The antibody Fv covered an arginine-rich, mostly helical surface of a MarR family transcriptional regulator, together with an adjoining loop and a small hydrophobic patch. All structures were modelled, and whether an edit strengthened, weakened or preserved binding was decided by computation, with nothing measured.

Target sequence: MKPRDVDPTDVRVLERNYDYAQKNVWLLAMWYECETKRMVELLAKHGIELSRNDRRQFGAYYRSLQRSREM

Starting Fv: VH: QVQLVQSGAEVKKPGASVKVSCKASGYTFIDYDINWVRQAPGQGLEWMGWIFPERGKANYAQKVQGRVTMTADTSTSTAYMDLRSLRSDDTAVYYCARDGEYEFGEVIQVWGQGTTVTVSS VL: DIVMTQTPLSLSVTPGQPASISCKSSQSLLSPNGINNLYWYLQKPGQPPQLLIYKASNRFSGVPDRFSGSGSGTDFTLKISRVEAEDVGIYYCMQDLNETSTFGQGTKVEIK

In silico complex, binder last:
Amino acid sequence: MKPRDVDPTDVRVLERNYDYAQKNVWLLAMWYECETKRMVELLAKHGIELSRNDRRQFGAYYRSLQRSREM
Amino acid sequence: QVQLVQSGAEVKKPGASVKVSCKASGYTFIDYDINWVRQAPGQGLEWMGWIFPERGKANYAQKVQGRVTMTADTSTSTAYMDLRSLRSDDTAVYYCARDGEYEFGEVIQVWGQGTTVTVSS
Amino acid sequence: DIVMTQTPLSLSVTPGQPASISCKSSQSLLSPNGINNLYWYLQKPGQPPQLLIYKASNRFSGVPDRFSGSGSGTDFTLKISRVEAEDVGIYYCMQDLNETSTFGQGTKVEIK
Repeated sequence: MKPRDVDPTDVRVLERNYDYAQKNVWLLAMWYECETKRMVELLAKHGIELSRNDRRQFGAYYRSLQRSREM
Repeated sequence: QVQLVQSGAEVKKPGASVKVSCKASGYTFIDYDINWVRQAPGQGLEWMGWIFPERGKANYAQKVQGRVTMTADTSTSTAYMDLRSLRSDDTAVYYCARDGEYEFGEVIQVWGQGTTVTVSS
Repeated sequence: DIVMTQTPLSLSVTPGQPASISCKSSQSLLSPNGINNLYWYLQKPGQPPQLLIYKASNRFSGVPDRFSGSGSGTDFTLKISRVEAEDVGIYYCMQDLNETSTFGQGTKVEIK
């Protein structure tokens, strides 16, 4: 399963899968067979809040993507 | 150039409250959590909690839960730690600290200079 | 909360000799992605703490290569291959696995 194949799906499905991945973007990306960077982009696109640990790893990138979308 | 500058020393009586400020500069304030860590005289470091400025979301160490409020003012890039019902064992140096972004960005580690809070009767 | 236990609590080291500090956690710090959520800090006299090692084994920018971190799960070690006078201070391990952080008790390193 690839992120592109899931991207048009219900945001609640993606949030649920993030929870199943223990709110870990790296594990979620492995599940979807995509790069971690692309998974962060998908979560940012849908406004899904990162866990504290993921914010420490990816937070600035996530925020920059949200700022780009608002412009 | 990343800098955290804290408010000045405080002397308080038991039962009072203290509010320490932490002004950030040199980076995008809302992108990073601010952590608060204290150190009693001659003791080790004790983590107190974090504030995520973008959402105003905070989480606190169990020992101070119910007595602490951490806030952020994004218009001034300033984080605050408000500790209530002070006791003598709250006497400590209080630090704010920012680190993170270990995967895609530069690892940045910054601590404020510390704020001494003395609680004495 | 995850308890972090450091040993020894104090070291007195002859300059140029190695030092080793142990840090043990009450729970595994290994996250699902294979990263150990363990950090080492040095607090020099009169200063705020400074980061030495992140994710168990990565040296922070500007940290000399005489510092090395190792370990996984619950058992971690900081080694200084040749202790210098500037390495004096209190060393802390810290975990940030989930929503909270905890520090070890600290290890005071002094020069004989």

Residues were numbered sequentially along each chain, not by an antibody scheme. Binder residues are labelled heavy or light.

In the starting model, heavy Asp99 and light Asp96 formed salt bridges with target Arg56, while heavy Asp33, Glu54 and Asp31 paired with target Arg55, Arg63 and Arg67, respectively. Heavy Trp50 and Phe52 lay against target Arg55, and heavy CDR3 ran along target residues 56 to 61. Light Pro32 and Asn33 covered the hydrophobic patch at target Leu27 and Trp26. This design was the first baseline.

## Variant 1: heavy 102

Heavy Tyr102Ala was computed to be neutral, and the baseline was kept. The CDR3 tyrosine had rested against target Arg56 and Gln57, with a backbone hydrogen bond to Arg56, whereas alanine only grazed Gln57. That so much contact could go without an evident cost suggested that the aromatic ring contributed little on balance.

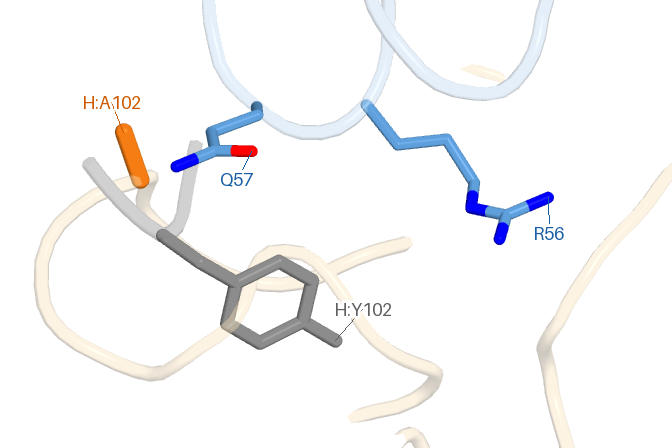
Heavy Tyr102Ala beside target Arg56 and Gln57, with the old side chain in gray, the new one in orange and target residues in blue. Dashes in these pictures mark polar contacts in a single prediction; the text counts only contacts that most of the models share.

## Variant 2: light 99

Light Glu99Trp was expected to give a weaker binder and was dropped. This CDR3 glutamate had made only marginal contact with target Arg52. The variant could not be placed reliably on the target, so its contacts offered no explanation. A bulky, uncharged indole may have suited the basic surroundings less well than a carboxylate.

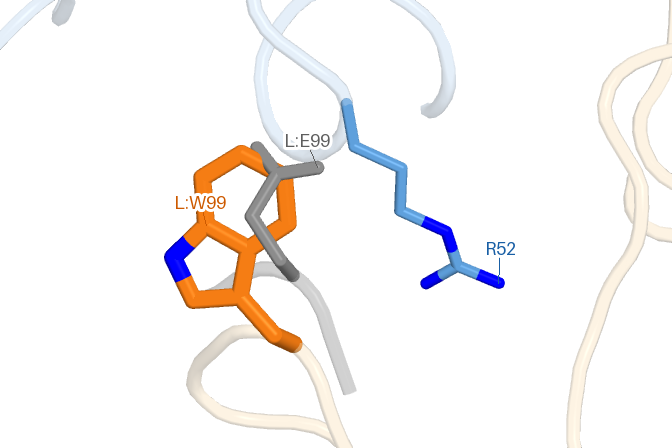
Light Glu99Trp near target Arg52.

## Variant 3: heavy 30 and 101

Heavy Ile30Tyr with heavy Glu101His left predicted binding about the same, and neither edit was retained. The isoleucine had sat at the fringe of target Arg63 and Arg67. The glutamate had leaned on target Phe58 and Ala60 and hydrogen-bonded to the Ala60 backbone. Without a dependable pose for the variant, it was unclear whether the new rings replaced those interactions.

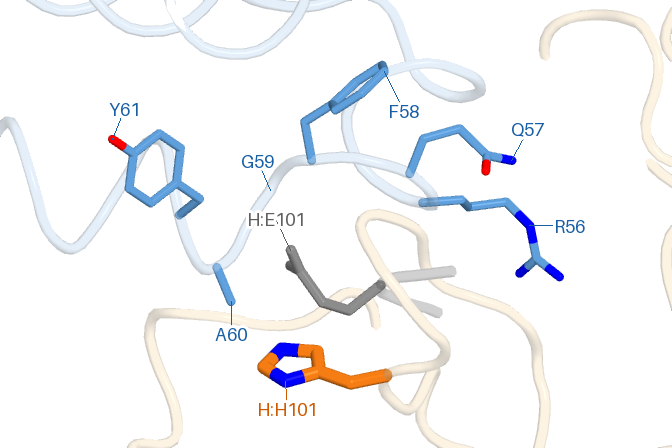
Heavy Glu101His, laid onto the earlier design's pose, with target Arg56 through Tyr61.

## Variant 4: heavy 102 and 103

Heavy Tyr102Gln with heavy Glu103Gly was computed to be favorable, and the pair entered the baseline. Like the tyrosine, glutamine lay against target Arg56 and Gln57, but its side-chain amide also hydrogen-bonded to their backbones. The glutamate had contacted target Gln57 and Phe58, including a backbone hydrogen bond to Gln57, while glycine made no persistent contact. Heavy Glu106 newly settled against target Arg56.

A polar side chain able to bond to the target backbone, next to a flexible glycine, may have let CDR3 fit better. Neither edit was tested alone, so the credit could not be divided.

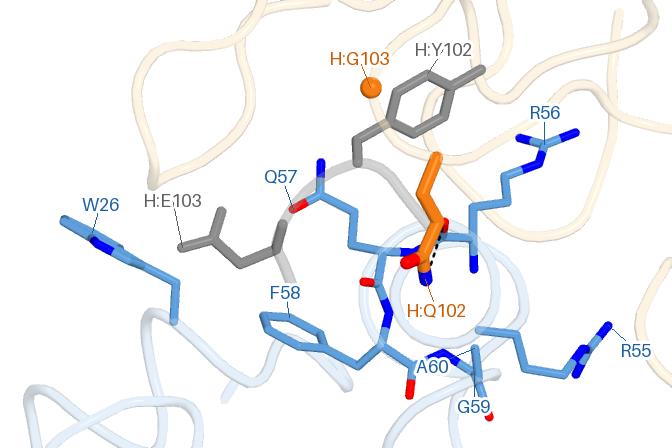
Heavy Tyr102Gln and Glu103Gly with target Trp26 and Arg55 through Ala60.

## Variant 5: heavy 35 and light 101

Combining heavy Asn35Tyr and light Ser101Trp was computed to be neutral, so the baseline stood. Both original residues had hydrogen-bonded to target Arg52. Tyrosine preserved such a bond and added packing, but tryptophan hardly reached the arginine.

Elsewhere, heavy Asp31 and Tyr32 gained contact with target Ala60, while salt bridges from heavy Asp31 to target Arg63 and from heavy Asp33 to target Arg52 disappeared. The gains and losses may have cancelled.

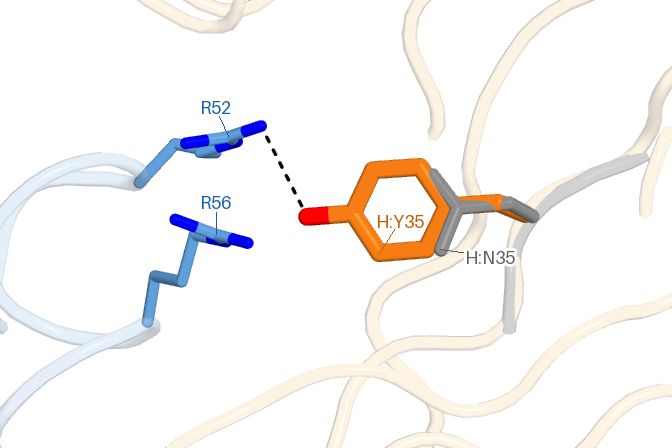
Heavy Asn35Tyr near target Arg52 and Arg56, with the old binder laid onto the new pose.

## Variant 6: heavy 99

Heavy Asp99Gln was computed to be unfavorable and was set aside. The aspartate had formed a salt bridge with target Arg56 from the start of CDR3. The variant's pose was uncertain, but a neutral amide cannot supply the same charge pairing, which made loss of the bridge a plausible cause.

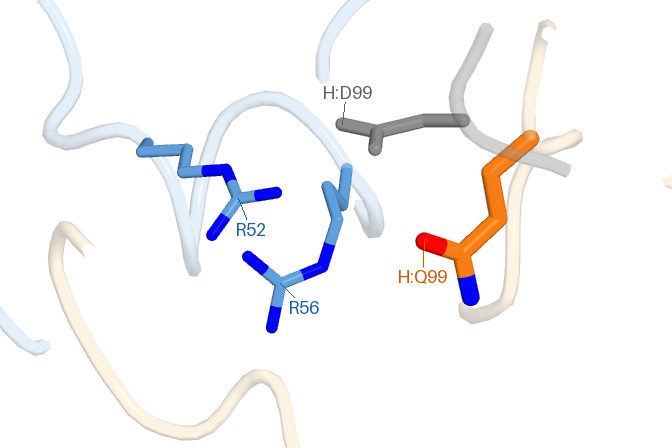
Heavy Asp99Gln with target Arg52 and Arg56.

## Variant 7: heavy 31

With heavy Asp31Tyr, the Fv was expected to be a comparable binder, and aspartate stayed in the baseline. This CDR1 residue had held target Arg63 through a salt bridge, a backbone hydrogen bond and packing. Tyrosine retained only the packing. Aromatic rings can interact well with arginine, which perhaps offset the lost polar contacts in this setting.

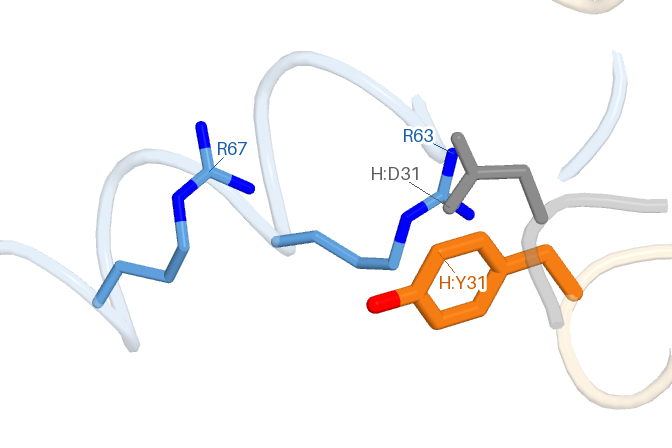
Heavy Asp31Tyr beside target Arg63 and Arg67.

## Variant 8: heavy 31 and 99

Heavy Asp31Ser with heavy Asp99Gly was expected to make a much weaker binder, and both edits were discarded. They removed the carboxylates that had paired with target Arg63 and Arg56, respectively, and no trustworthy pose emerged. The result agreed with variant 6 in suggesting that heavy 99 needed its charge, although the share due to each edit was unknown.

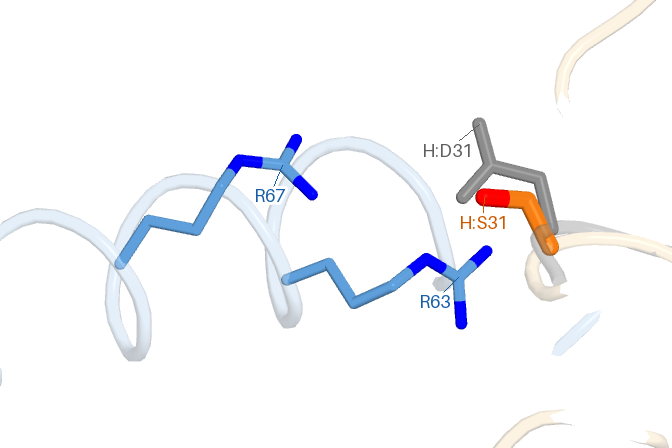
Heavy Asp31Ser, laid onto the earlier design's pose, near target Arg63 and Arg67.

## Variant 9: heavy 33 and light 99

Heavy Asp33Glu with light Glu99Asp made no clear difference to computed binding and was not carried forward. The longer acid at heavy 33 kept the salt bridges to target Arg52 and Arg55 and also reached Arg56. The shorter acid at light 99 remained at the edge of target Arg52, and the backbone of light Asn98 gained a hydrogen bond to that arginine. Both edits conserved charge, and the added contacts brought no evident benefit.

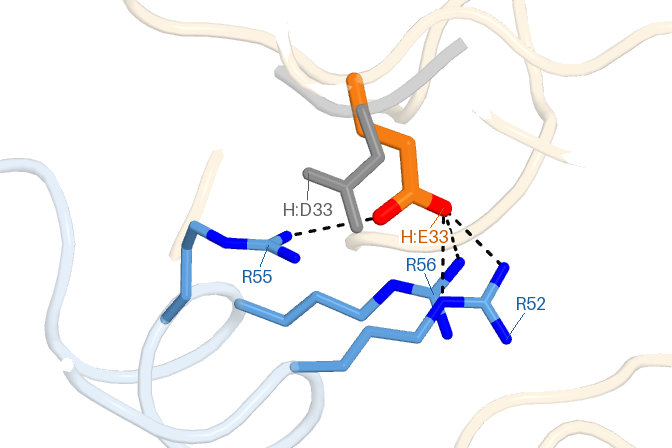
Heavy Asp33Glu among target Arg52, Arg55 and Arg56.

## Variant 10: light 101

Light Ser101Asp was computed to be favorable and became part of the baseline. Serine had offered target Arg52 a hydrogen bond, whereas aspartate formed salt bridges with both Arg52 and Arg56. Heavy Asp99 gained packing against target Arg56, though light Asp96 lost its bridge to target Arg52.

A compact, newly added negative charge appeared to suit this spot between arginines. Tryptophan here, tried alongside another edit in variant 5, had brought no gain.

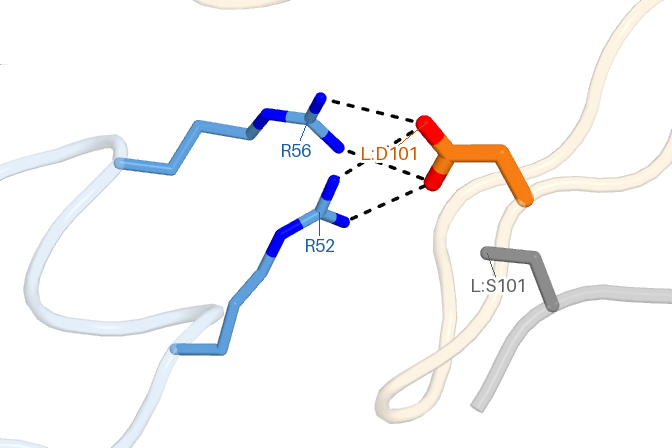
Light Ser101Asp with target Arg52 and Arg56.

## Variant 11: heavy 107

Heavy Val107Gly was expected to give a much stronger binder, and this variant became the baseline. The local contact did not explain it: valine had pressed against target Arg56, and glycine scarcely touched it.

The surrounding contacts shifted, however. Heavy Gln102 left target Gln57 and Phe58, packed against target Arg55 and formed a backbone-to-backbone hydrogen bond with target Ala60. Heavy Glu106 lost its packing against target Arg56, and the backbone of heavy Asp31 gained a hydrogen bond to target Arg63. Removing a branched side chain may have given CDR3 the room or freedom to settle differently along the helix.

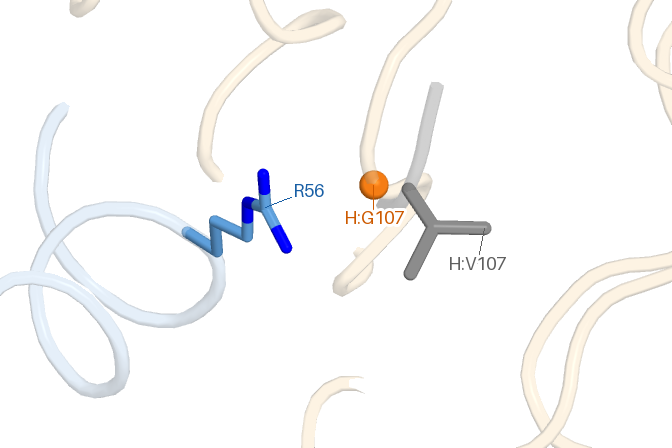
Heavy Val107Gly next to target Arg56.

## Variant 12: heavy 52

Heavy Phe52Trp was computed to be unfavorable, so phenylalanine was retained. The larger CDR2 ring still lay against target Arg55 and also reached target Glu49. Heavy Lys57 gained a salt bridge to that glutamate, and heavy Asn35 a hydrogen bond to target Arg52.

Against this, backbone hydrogen bonds from heavy Gly105 to target Arg56 and from light Asn98 to target Arg52 were lost. Heavy Gln102 now bonded to target Ala60 through its side chain instead of its backbone. The extra bulk may have disturbed the seating of both CDR3 loops.

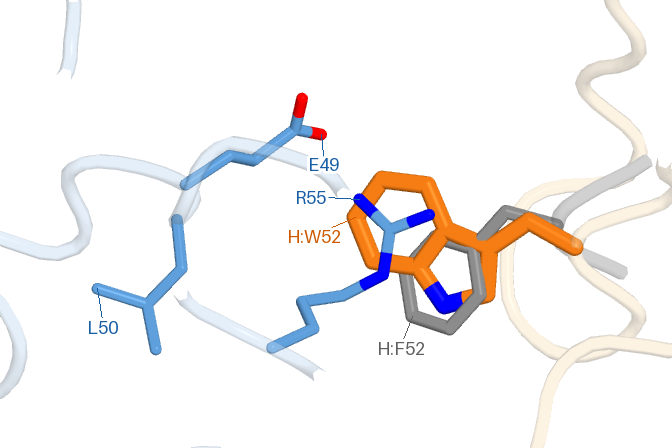
Heavy Phe52Trp with target Glu49, Leu50 and Arg55.

## Variant 13: light 37

Light Asn37Ser was computed to be neutral and was not adopted. Neither side chain made lasting contact with the target, consistent with a mild polar swap outside the interface.

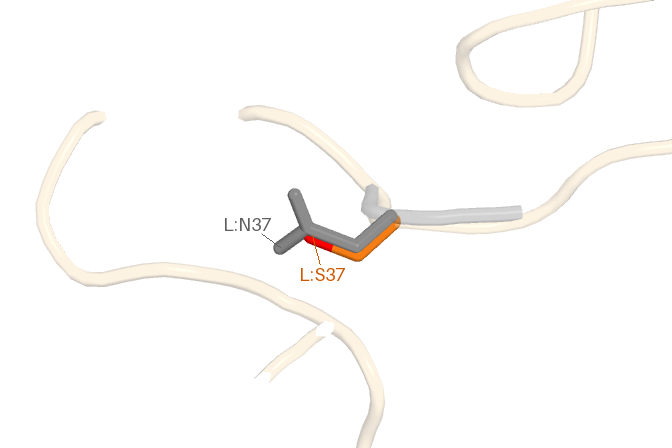
Light Asn37Ser, with no target residue close enough to be drawn.

## Variant 14: heavy 31 and 52

Heavy Asp31Tyr with heavy Phe52Trp was computed to be strongly unfavorable, leaving the baseline unchanged. Tyrosine kept the packing and backbone hydrogen bond with target Arg63 but gave up salt bridges to target Arg63 and Arg67. Tryptophan again added target Glu49 to its contact with target Arg55. Backbone hydrogen bonds were lost from heavy Gln102, heavy Gly103 and light Asn98, despite new polar contacts elsewhere with target Arg52 and Glu49.

The predicted penalty exceeded that of the tryptophan alone. The tyrosine edit had been neutral on an earlier baseline, where the aspartate bridged only to target Arg63, so its tolerance apparently depended on the rest of the interface.

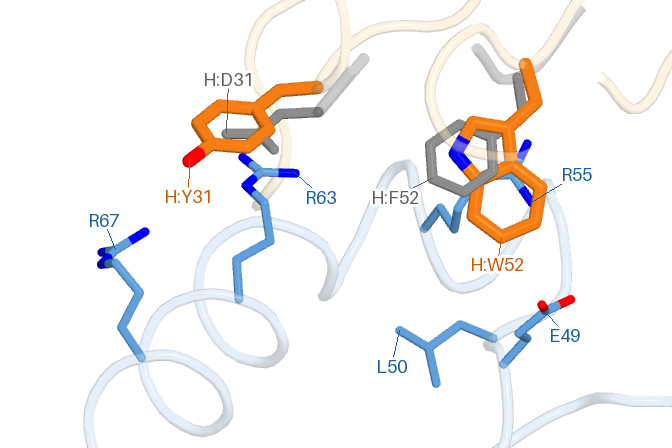
Heavy Asp31Tyr and Phe52Trp with target Glu49, Leu50, Arg55, Arg63 and Arg67.

## Variant 15: heavy 57

Heavy Lys57Met was expected to leave binding essentially unchanged and was not kept. Lysine had only brushed target Glu49, and methionine had no consistent contact. Heavy Glu54 came close to the like-charged target Glu49 without an evident penalty. The lysine seemed peripheral in this baseline.

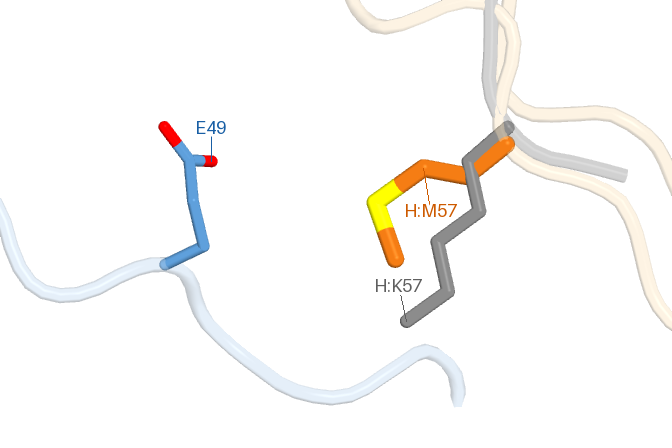
Heavy Lys57Met near target Glu49.

## Final design

The best design was variant 11, carrying heavy Tyr102Gln, Glu103Gly and Val107Gly together with light Ser101Asp. It was expected to be a much stronger binder than the starting Fv, and its interface was modelled with moderate confidence.

Final Fv: VH: QVQLVQSGAEVKKPGASVKVSCKASGYTFIDYDINWVRQAPGQGLEWMGWIFPERGKANYAQKVQGRVTMTADTSTSTAYMDLRSLRSDDTAVYYCARDGEQGFGEGIQVWGQGTTVTVSS VL: DIVMTQTPLSLSVTPGQPASISCKSSQSLLSPNGINNLYWYLQKPGQPPQLLIYKASNRFSGVPDRFSGSGSGTDFTLKISRVEAEDVGIYYCMQDLNETDTFGQGTKVEIK

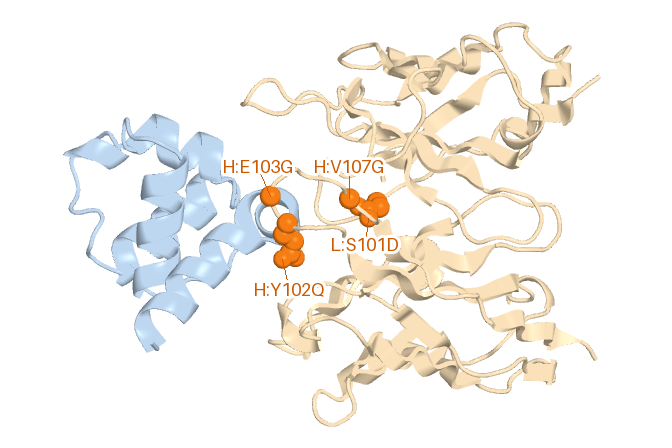
The whole final complex, with the target in pale blue, the binder in pale orange and side chains that differ from the start as orange spheres.

## What the predictions favored

The predictions favored carboxylates facing the target's arginines. At the centre, heavy Asp99, light Asp96 and light Asp101 paired with target Arg56, and light Asp101 also engaged target Arg52. Heavy Asp33 met target Arg55, and heavy Asp31 met target Arg63 and Arg67. The charges were reversed where heavy Arg55 paired with target Glu49.

They also favored a less bulky heavy CDR3, with glutamine at 102 and glycines at 103 and 107. The backbone of heavy 102, 103 and 105 hydrogen-bonded along the target helix, while light 96 to 99 bonded to target Arg52 and Asn53. Packing came from heavy Trp50 and Phe52 against target Arg52 and Arg55, and from light Pro32 and Asn33 over the hydrophobic patch, though of these only heavy 52 was varied.

The changes to avoid, by these predictions, were removing the acid at heavy 99 and placing tryptophan at light 99 or heavy 52, the latter especially with tyrosine at heavy 31. No variant that introduced a large aromatic improved predicted binding. This surface was better served by short, well-placed acids and a loop able to bring its backbone against the helix.